Researcher: The target is an ArnR1-like winged helix-turn-helix domain-containing protein from a Nitrososphaeria archaeon. The site is mostly helical, with adjoining loop and strand residues, and the binder is an antibody Fv.

Target sequence: MGRRGKIEIYMDILESALDGKGATNLSYRASLSYVQFQKSLEKLLDRGLLKIDDKTKLYKTTEHGRKLLKHWKKMERILGA

Starting Fv: VH: QVQLQQPGTELVKPGASVKLSCKASGYTFTKAYFHWVKQRPGQGLEWIGHISHRLALINYNEKFKRMATLTVDKSSSTAYMQLSSLTSEDSAVYYCARLEITDDTYSQYWGQGTSVTVSS VL: EIQMTQTTSSLSASLGDRVTISCRASQDIDNNVNWYQQKPDGTVKLLIYYTNKLQSGVPSRFSGSGSGTDYSLTISNLEQEDIATYFCQQDLSPPFTFGGGTKLEIK

Predicted starting complex, target first:
């Protein structure tokens, strides 16, 4: 089993949250220990890459997050990952 | 440092509800993760649930889901747990604990506990 | 739900001894285990998190080890103030279950 790097983990969460996800659904999809999941969410919120809708409580990738995810996928394609 | 203030005792009648408070002081609440733990006399620790206001996260142990409700009042830095439909099996000490997790540290601070006695 | 088992409910030792308290998880918890001390007056403190990391202010005579399903807390050079009940807890996934506790007494 290969471990994902921190950046890869962040990109997986951002991709999962493109269409809005509740915290429970997102934690299941992230495949992380709960502590690591909480730390990842904190970082993504701090950096403005992810947001929580006040009414629905859904996590959703922000415009900055979408741009970063797009660049990450382009870089992976170019480097043959 | 972070201090958690819990009331010392609560006396309640069977079938009633109680709202337990856990007030954080001395530090900011920004990454406040509150856990609640039950301990019956002479017995071990039992995890009830946790709440994070910032992450909009609440998880309950299924055993407590029908009777416990966790909330946080950000303005007063106070976590609450409401216990409903109490029976004698709910007589216990209820602890709150606050977690802080950073890249470099993982700290927990525990309250002294509230002793809840359910009797007629 | 992950079960945490401390098969030793009570342990007696002498001052200065090295004591090891064991904890077993019902599944691999990838080192996501914490250890707590509960003094006779009810005070609870975190000692160790993530298997072997000490919380600030915890004496270095406390240490943790293990992997997979098997974990332990070791107290070297046992002191009178170490009379307490010790609990393990998994924090891999909710519910974050505790072991049944091991009460440490001084002979």
């Amino acid at each position: 089993m290969g471990r994902r790097g921190k950046i890869e983990i962040y990109m997986d969460i951002l991709e999962s949250a493109l269409d809005g996800k509740g915290a429970t659904n997102l934690s299941y999809r992230a495949s992380l220990s709960y502590v690591q999941f909480q730390k990842s969410l904190e970082k993504l919120l701090d950096r403005g890459l992810l947001k929580i809708d006040d009414k629905t409580k859904l996590y959703k990738t922000t415009e900055h997050g979408r741009k970063l995810l797009k660049h990450w996928k382009k870089m992976e394609r170019i480097l043959g990952a | 440092q972070v201090q958690l203030q819990q009331p010392g005792t609560e006396l309640v009648k069977p079938g009633a509800s109680v709202k337990l408070s856990c007030k954080a002081s001395g530090y900011t609440f920004t990454k406040a993760y509150f856990h609640w733990v039950k301990q019956r006399p002479g017995q071990g620790l039992e995890w009830i649930g946790h709440i994070s206001h910032r992450l909009a996260l609440i998880n309950y142990n299924e055993k407590f889901k029908r009777m416990a409700t966790l909330t946080v009042d950000k303005s007063s830095s106070t976590a609450y747990m409401q216990l409903s439909s109490l029976t004698s099996e709910d007589s216990a000490v209820y602890y709150c604990a606050r977690l802080e997790i950073t890249d470099d540290t993982y700290s927990q601070y525990w309250g002294q506990g509230t002793s809840v006695t359910v009797s007629s | 739900e992950i079960q945490m088992t401390q098969t030793t409910s009570s342990l007696s030792a002498s001052l200065g001894d090295r004591v090891t308290i064991s904890c077993r998880a019902s599944q691999d918890i990838d080192n996501n285990v914490n250890w707590y001390q509960q003094k006779p007056d009810g005070t609870v403190k975190l000692l160790i998190y993530y298997t072997n990391k000490l919380q600030s202010g915890v004496p270095s005579r406390f240490s943790g080890s293990g992997s997979g399903t098997d974990y332990s807390l070791t107290i070297s050079n046992l002191e009178q103030e170490d009379i307490a009940t010790y609990f393990c807890q998994q924090d891999l996934s909710p519910p974050f279950t505790f072991g049944g506790g091991t009460k440490l007494e001084i002979k």

Modeller: Every structure and effect on binding here comes from computation, not from experiment. Residues are numbered sequentially along each chain, without an antibody numbering scheme. Each mutant is compared with the parent sequence, meaning the best design so far.

Researcher: What does heavy-chain p.Ala56Trp do?

Modeller: This CDR-H2 alanine just brushes target Ile52 and Lys57. The substitution is predicted to be tolerated, but is not kept. Tryptophan rests against both residues, and light-chain Asp30 gains a salt bridge to target Arg3, so extra contact here seems to add little.

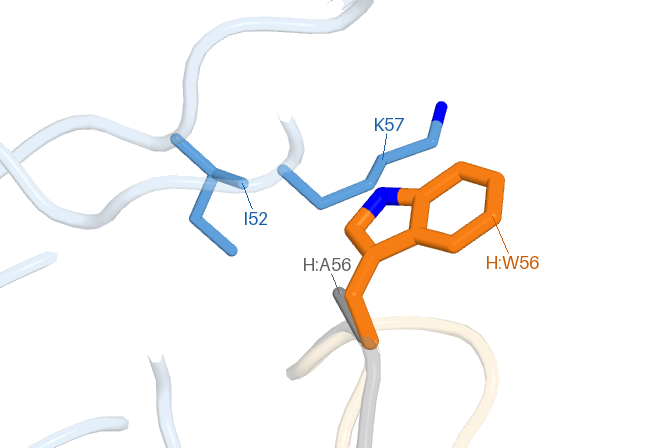
Heavy-chain p.Ala56Trp beside target Ile52 and Lys57, with the old side chain gray, the new one orange and target residues blue. Throughout, dashed lines are the polar contacts of just the one model drawn; only those that persist from model to model count as bonds in the text.

Researcher: And heavy-chain p.Leu57Asp + light-chain p.Phe96Arg?

Modeller: Both original residues, in CDR-H2 and CDR-L3, lie against target Tyr34. Predicted affinity is far lower, and the pair is dropped. No reliable binding pose emerges. Charges probably suit the surroundings of that ring poorly, though neither substitution can be blamed alone.

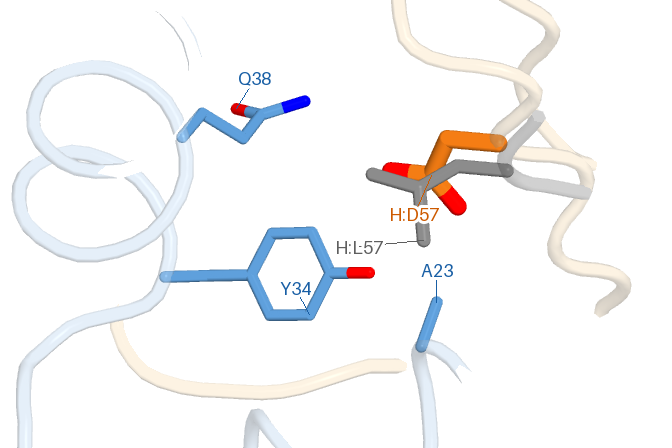
Heavy-chain p.Leu57Asp, laid onto the parent's pose, near target Ala23, Tyr34 and Gln38.

Researcher: What about heavy-chain p.Ile101Phe?

Modeller: The isoleucine, in CDR-H3, sits against target Lys39. Predicted affinity is about the same, so isoleucine stays. Phenylalanine meets the same lysine, apparently gaining nothing from its larger ring.

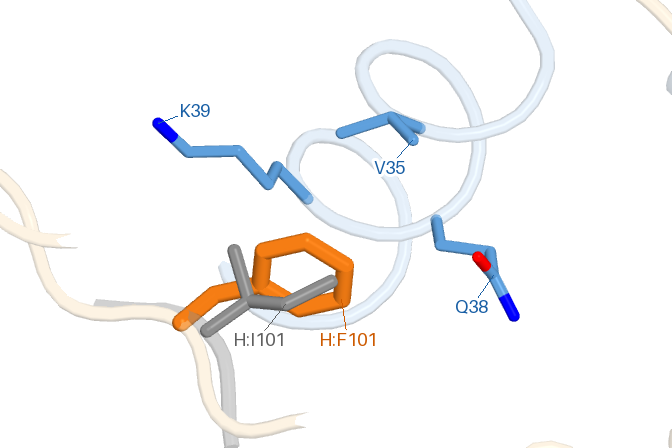
Heavy-chain p.Ile101Phe with target Val35, Gln38 and Lys39.

Researcher: How does heavy-chain p.Ala56Leu + p.Thr102Ser fare?

Modeller: The alanine grazes target Ile52 and Lys57, and the CDR-H3 threonine grazes target Lys39. The pair is predicted to be neutral and is not adopted. Leucine contacts target Asp54 and Lys57, while serine makes a backbone hydrogen bond to target Lys39. Both positions look permissive.

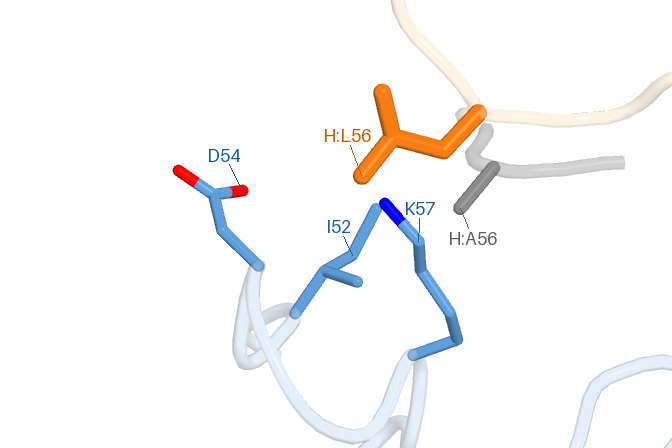
Heavy-chain p.Ala56Leu with target Ile52, Asp54 and Lys57.

Researcher: And light-chain p.Asp30Glu?

Modeller: This CDR-L1 aspartate has no lasting contact with the target. There is no appreciable predicted gain or loss, and the parent sequence stands. Glutamate keeps the charge and reaches further, but still finds no steady partner.

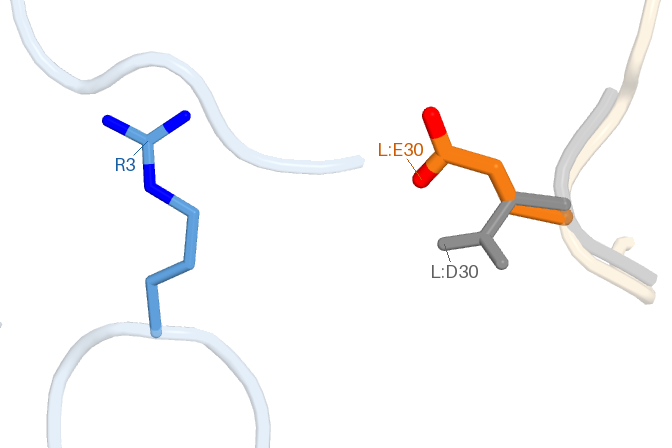
Light-chain p.Asp30Glu with target Arg3.

Researcher: What happens with heavy-chain p.Tyr33Ser?

Modeller: The CDR-H1 tyrosine leans on target Gln38. This mutant is predicted to bind more tightly and becomes the parent sequence. Serine hardly reaches that glutamine, but heavy-chain Leu57 now packs against it, while heavy-chain His50 loses contact with target Tyr34. Removing the bulky ring may let neighbouring residues settle around the glutamine.

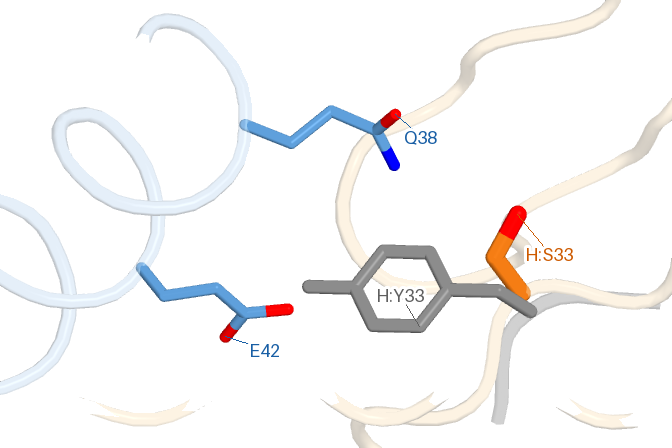
Heavy-chain p.Tyr33Ser with target Gln38 and Glu42.

Researcher: What about heavy-chain p.Asp103Ser?

Modeller: This CDR-H3 aspartate forms a salt bridge with target Lys43. Predicted affinity hardly moves, so aspartate is retained. Serine still touches the lysine, and heavy-chain Ile101 gains contact with target Gln38. The bridge may be worth little, as is common for exposed charge pairs, or the new packing may compensate.

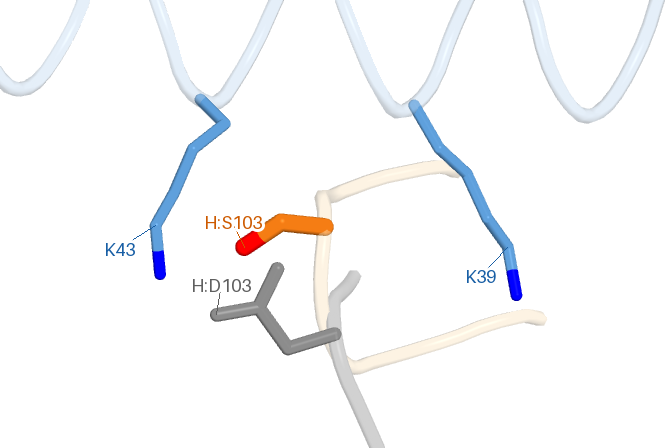
Heavy-chain p.Asp103Ser with target Lys39 and Lys43.

Researcher: And heavy-chain p.Tyr106Phe + light-chain p.Asp30Pro?

Modeller: The CDR-H3 tyrosine lightly touches target Val35, and the aspartate skims target Arg3. The mutant is expected to be a weaker binder and is set aside. Phenylalanine packs against the valine, while proline has no steady partner. Heavy-chain Ile101 trades target Val35 for Gln38, and heavy-chain Ala56 loses target Lys57. Either the missing hydroxyl or proline's backbone constraint could be responsible.

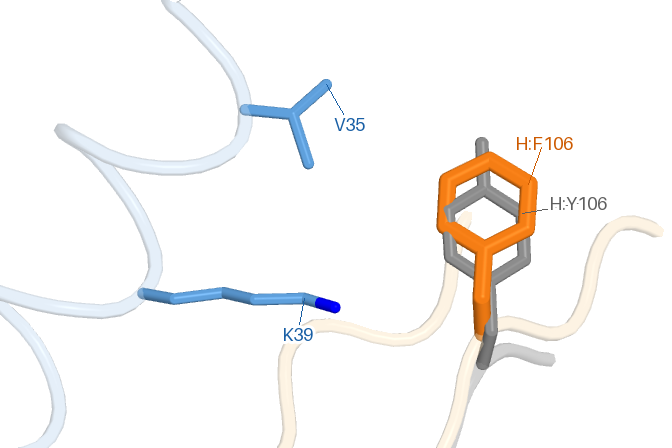
Heavy-chain p.Tyr106Phe with target Val35 and Lys39.

Researcher: What does heavy-chain p.Ile101Leu do?

Modeller: In the current parent sequence, the isoleucine contacts target Val35 and Lys39. The substitution brings a predicted gain and is carried forward. Leucine spans target Gln38, Lys39 and Glu42. Heavy-chain Ser52 gains a hydrogen bond to target Gln38, heavy-chain Asp104 a salt bridge to target Lys6, and heavy-chain Thr105 a backbone hydrogen bond to target Lys39, although the bridge to target Lys43 goes. Since phenylalanine makes no difference in the starting background, shape probably matters more than bulk: leucine branches further from the backbone than isoleucine and may fit this helix better.

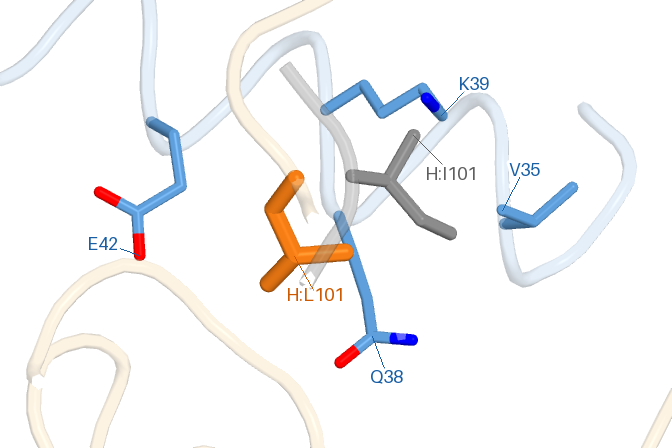
Heavy-chain p.Ile101Leu with target Val35, Gln38, Lys39 and Glu42.

Researcher: How about light-chain p.Gln55His?

Modeller: This CDR-L2 glutamine makes no stable target contact. Predicted affinity is lower, so glutamine stays. Histidine makes none either, yet the heavy chain loses its Ser52 hydrogen bond, the Leu101 contact with target Glu42, and an Asp103 backbone bond to target Lys39, while regaining the bridge to target Lys43. Local contacts do not explain this, and the effect may be indirect.

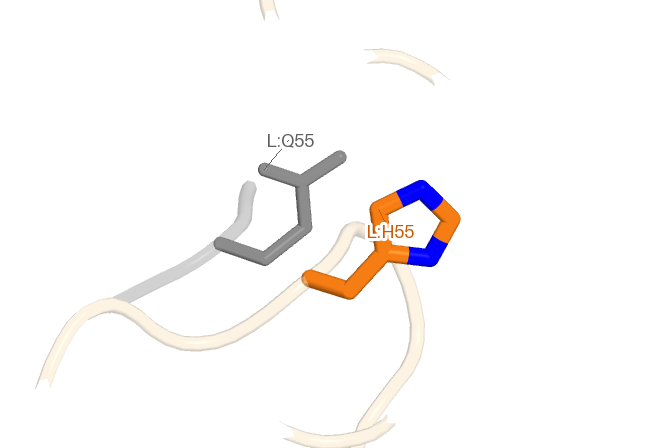
Light-chain p.Gln55His, with no target residue near enough to draw.

Researcher: And heavy-chain p.Arg54Lys + p.Ala56Leu?

Modeller: The CDR-H2 arginine forms salt bridges with target Glu42 and Asp46 and rests on target Leu45; the alanine only brushes target Lys57. The result is a large predicted loss, and neither substitution is kept. The complex cannot be modelled with confidence. Because the same leucine is tolerated in an earlier pair, suspicion falls on lysine, which keeps the charge but lacks arginine's broad, forked tip for engaging both acids.

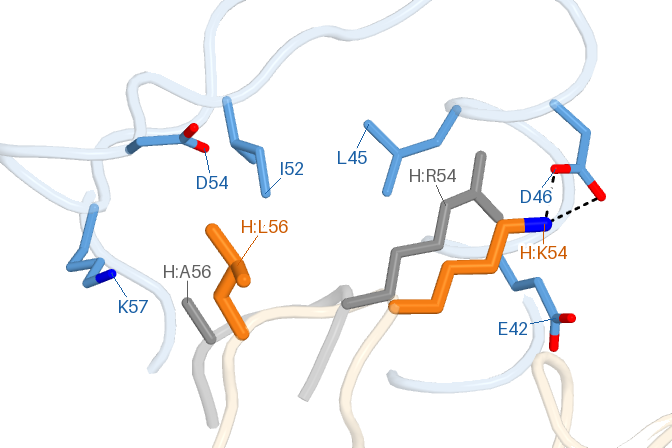
Heavy-chain p.Arg54Lys + p.Ala56Leu with target Glu42, Leu45, Asp46 and Lys57.

Researcher: What about heavy-chain p.Ser33Thr + p.Arg54Leu?

Modeller: The serine scarcely meets target Gln38, and the arginine holds both acids and target Leu45. This mutant is predicted to bind much more weakly and is discarded. Threonine hydrogen-bonds to the glutamine in place of heavy-chain Ser52, while leucine merely packs against target Glu42. Heavy-chain Leu101 loses target Lys39, and new contacts form with target Tyr34, Ile52 and Arg3. The lost salt bridges are the likeliest cause, though threonine is not examined alone.

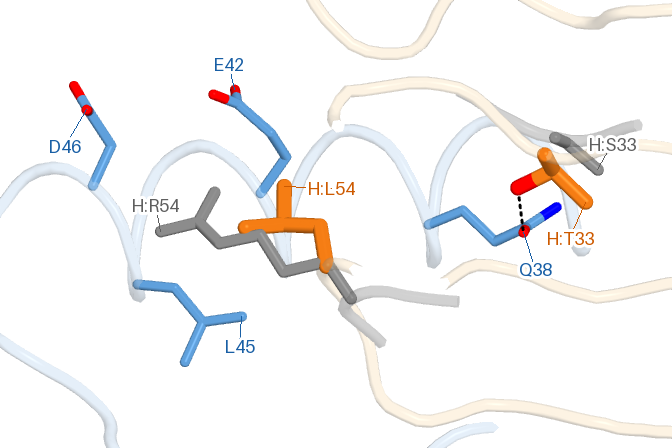
Heavy-chain p.Ser33Thr + p.Arg54Leu with target Gln38, Glu42, Leu45 and Asp46.

Researcher: How does heavy-chain p.Leu57Ile + light-chain p.Asn32Ser fare?

Modeller: The leucine contacts target Ala23, Tyr34 and Gln38, and the CDR-L1 asparagine grazes target Ser33. The pair is predicted to be advantageous and enters the parent sequence. Isoleucine keeps only the alanine contact, and the new serine packs against target Ser33. Heavy-chain His50 returns to target Tyr34. Light-chain Asp91 takes over the backbone hydrogen bond to that tyrosine from light-chain Leu92, which also leaves target Ser33. The tyrosine may be better seated, but the credit cannot be divided between the substitutions.

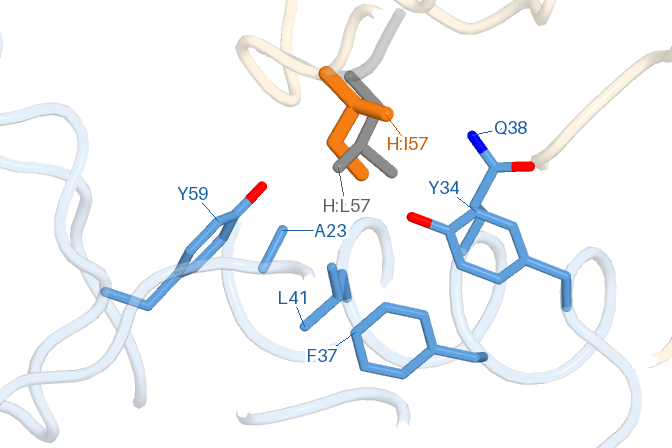
Heavy-chain p.Leu57Ile with target residues including Ala23, Tyr34 and Gln38.

Researcher: And heavy-chain p.Asn59Leu?

Modeller: This CDR-H2 asparagine hydrogen-bonds to target Tyr34. Replacing it is predicted to be severely damaging, so it stays. Leucine touches the ring, but its side chain cannot hydrogen-bond. Heavy-chain His50 bonds to the tyrosine instead, and contacts appear at target Lys43 and Arg3, while others go at target Val35, Gln38 and Glu42. The amide probably helps position the tyrosine and the helix it belongs to.

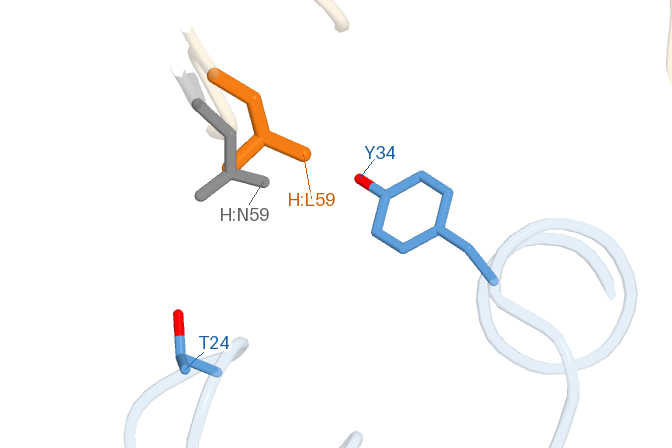
Heavy-chain p.Asn59Leu with target Thr24 and Tyr34.

Researcher: What does heavy-chain p.Arg54His do?

Modeller: The arginine still bridges target Glu42 and Asp46 and lies on target Leu45. Predicted affinity is far lower, leaving the parent sequence unchanged. Histidine touches and hydrogen-bonds to the glutamate only. Heavy-chain Leu55, Leu99 and Leu101 each lose some packing, despite new contacts at target Gln38, Lys39 and Arg3. This single substitution isolates the arginine, and with the lysine and leucine mutants it suggests that charge, reach and a forked tip are needed together.

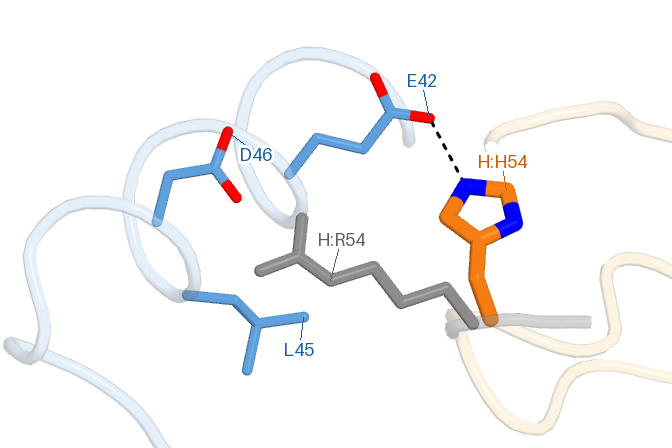
Heavy-chain p.Arg54His with target Glu42, Leu45 and Asp46.

Researcher: Which design is best overall?

Modeller: It carries heavy-chain p.Tyr33Ser + p.Leu57Ile + p.Ile101Leu with light-chain p.Asn32Ser. It is expected to be a much stronger binder than the starting Fv, and its interface is modelled with confidence.

Final Fv: VH: QVQLQQPGTELVKPGASVKLSCKASGYTFTKASFHWVKQRPGQGLEWIGHISHRLAIINYNEKFKRMATLTVDKSSSTAYMQLSSLTSEDSAVYYCARLELTDDTYSQYWGQGTSVTVSS VL: EIQMTQTTSSLSASLGDRVTISCRASQDIDNSVNWYQQKPDGTVKLLIYYTNKLQSGVPSRFSGSGSGTDYSLTISNLEQEDIATYFCQQDLSPPFTFGGGTKLEIK

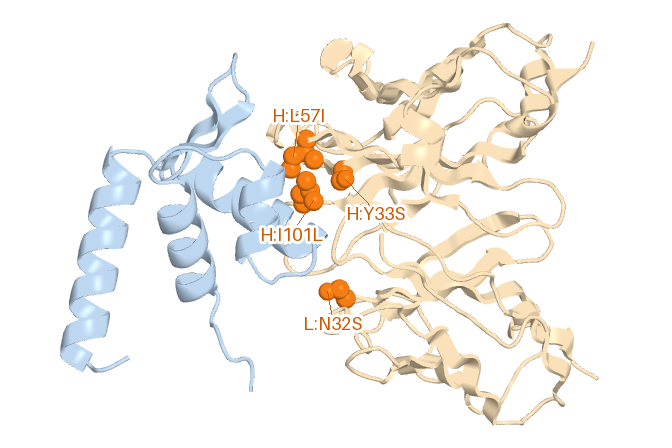
The whole final complex, with the target pale blue, the binder pale orange and side chains that differ from the start as orange spheres.

Researcher: So what does this target want from a binder?

Modeller: The predictions favor arginine at heavy-chain 54, spanning target Glu42 and Asp46, and asparagine at heavy-chain 59, hydrogen-bonding to target Tyr34. Heavy-chain His50 and light-chain Pro94 and Phe96 surround that tyrosine. Heavy-chain Leu101 and the unvaried Leu55 lie along the target helix near Gln38 and Glu42, while CDR-H3 aspartates meet target Lys6 and Lys39. A small serine at heavy-chain 33 is favored, as is heavy-chain Ile57 paired with light-chain Ser32.

Extra bulk at heavy-chain 56 brings no predicted gain. The predictions argue against replacing the key arginine or asparagine, putting charges at both heavy-chain 57 and light-chain 96, or assuming that a residue away from the target is free to change.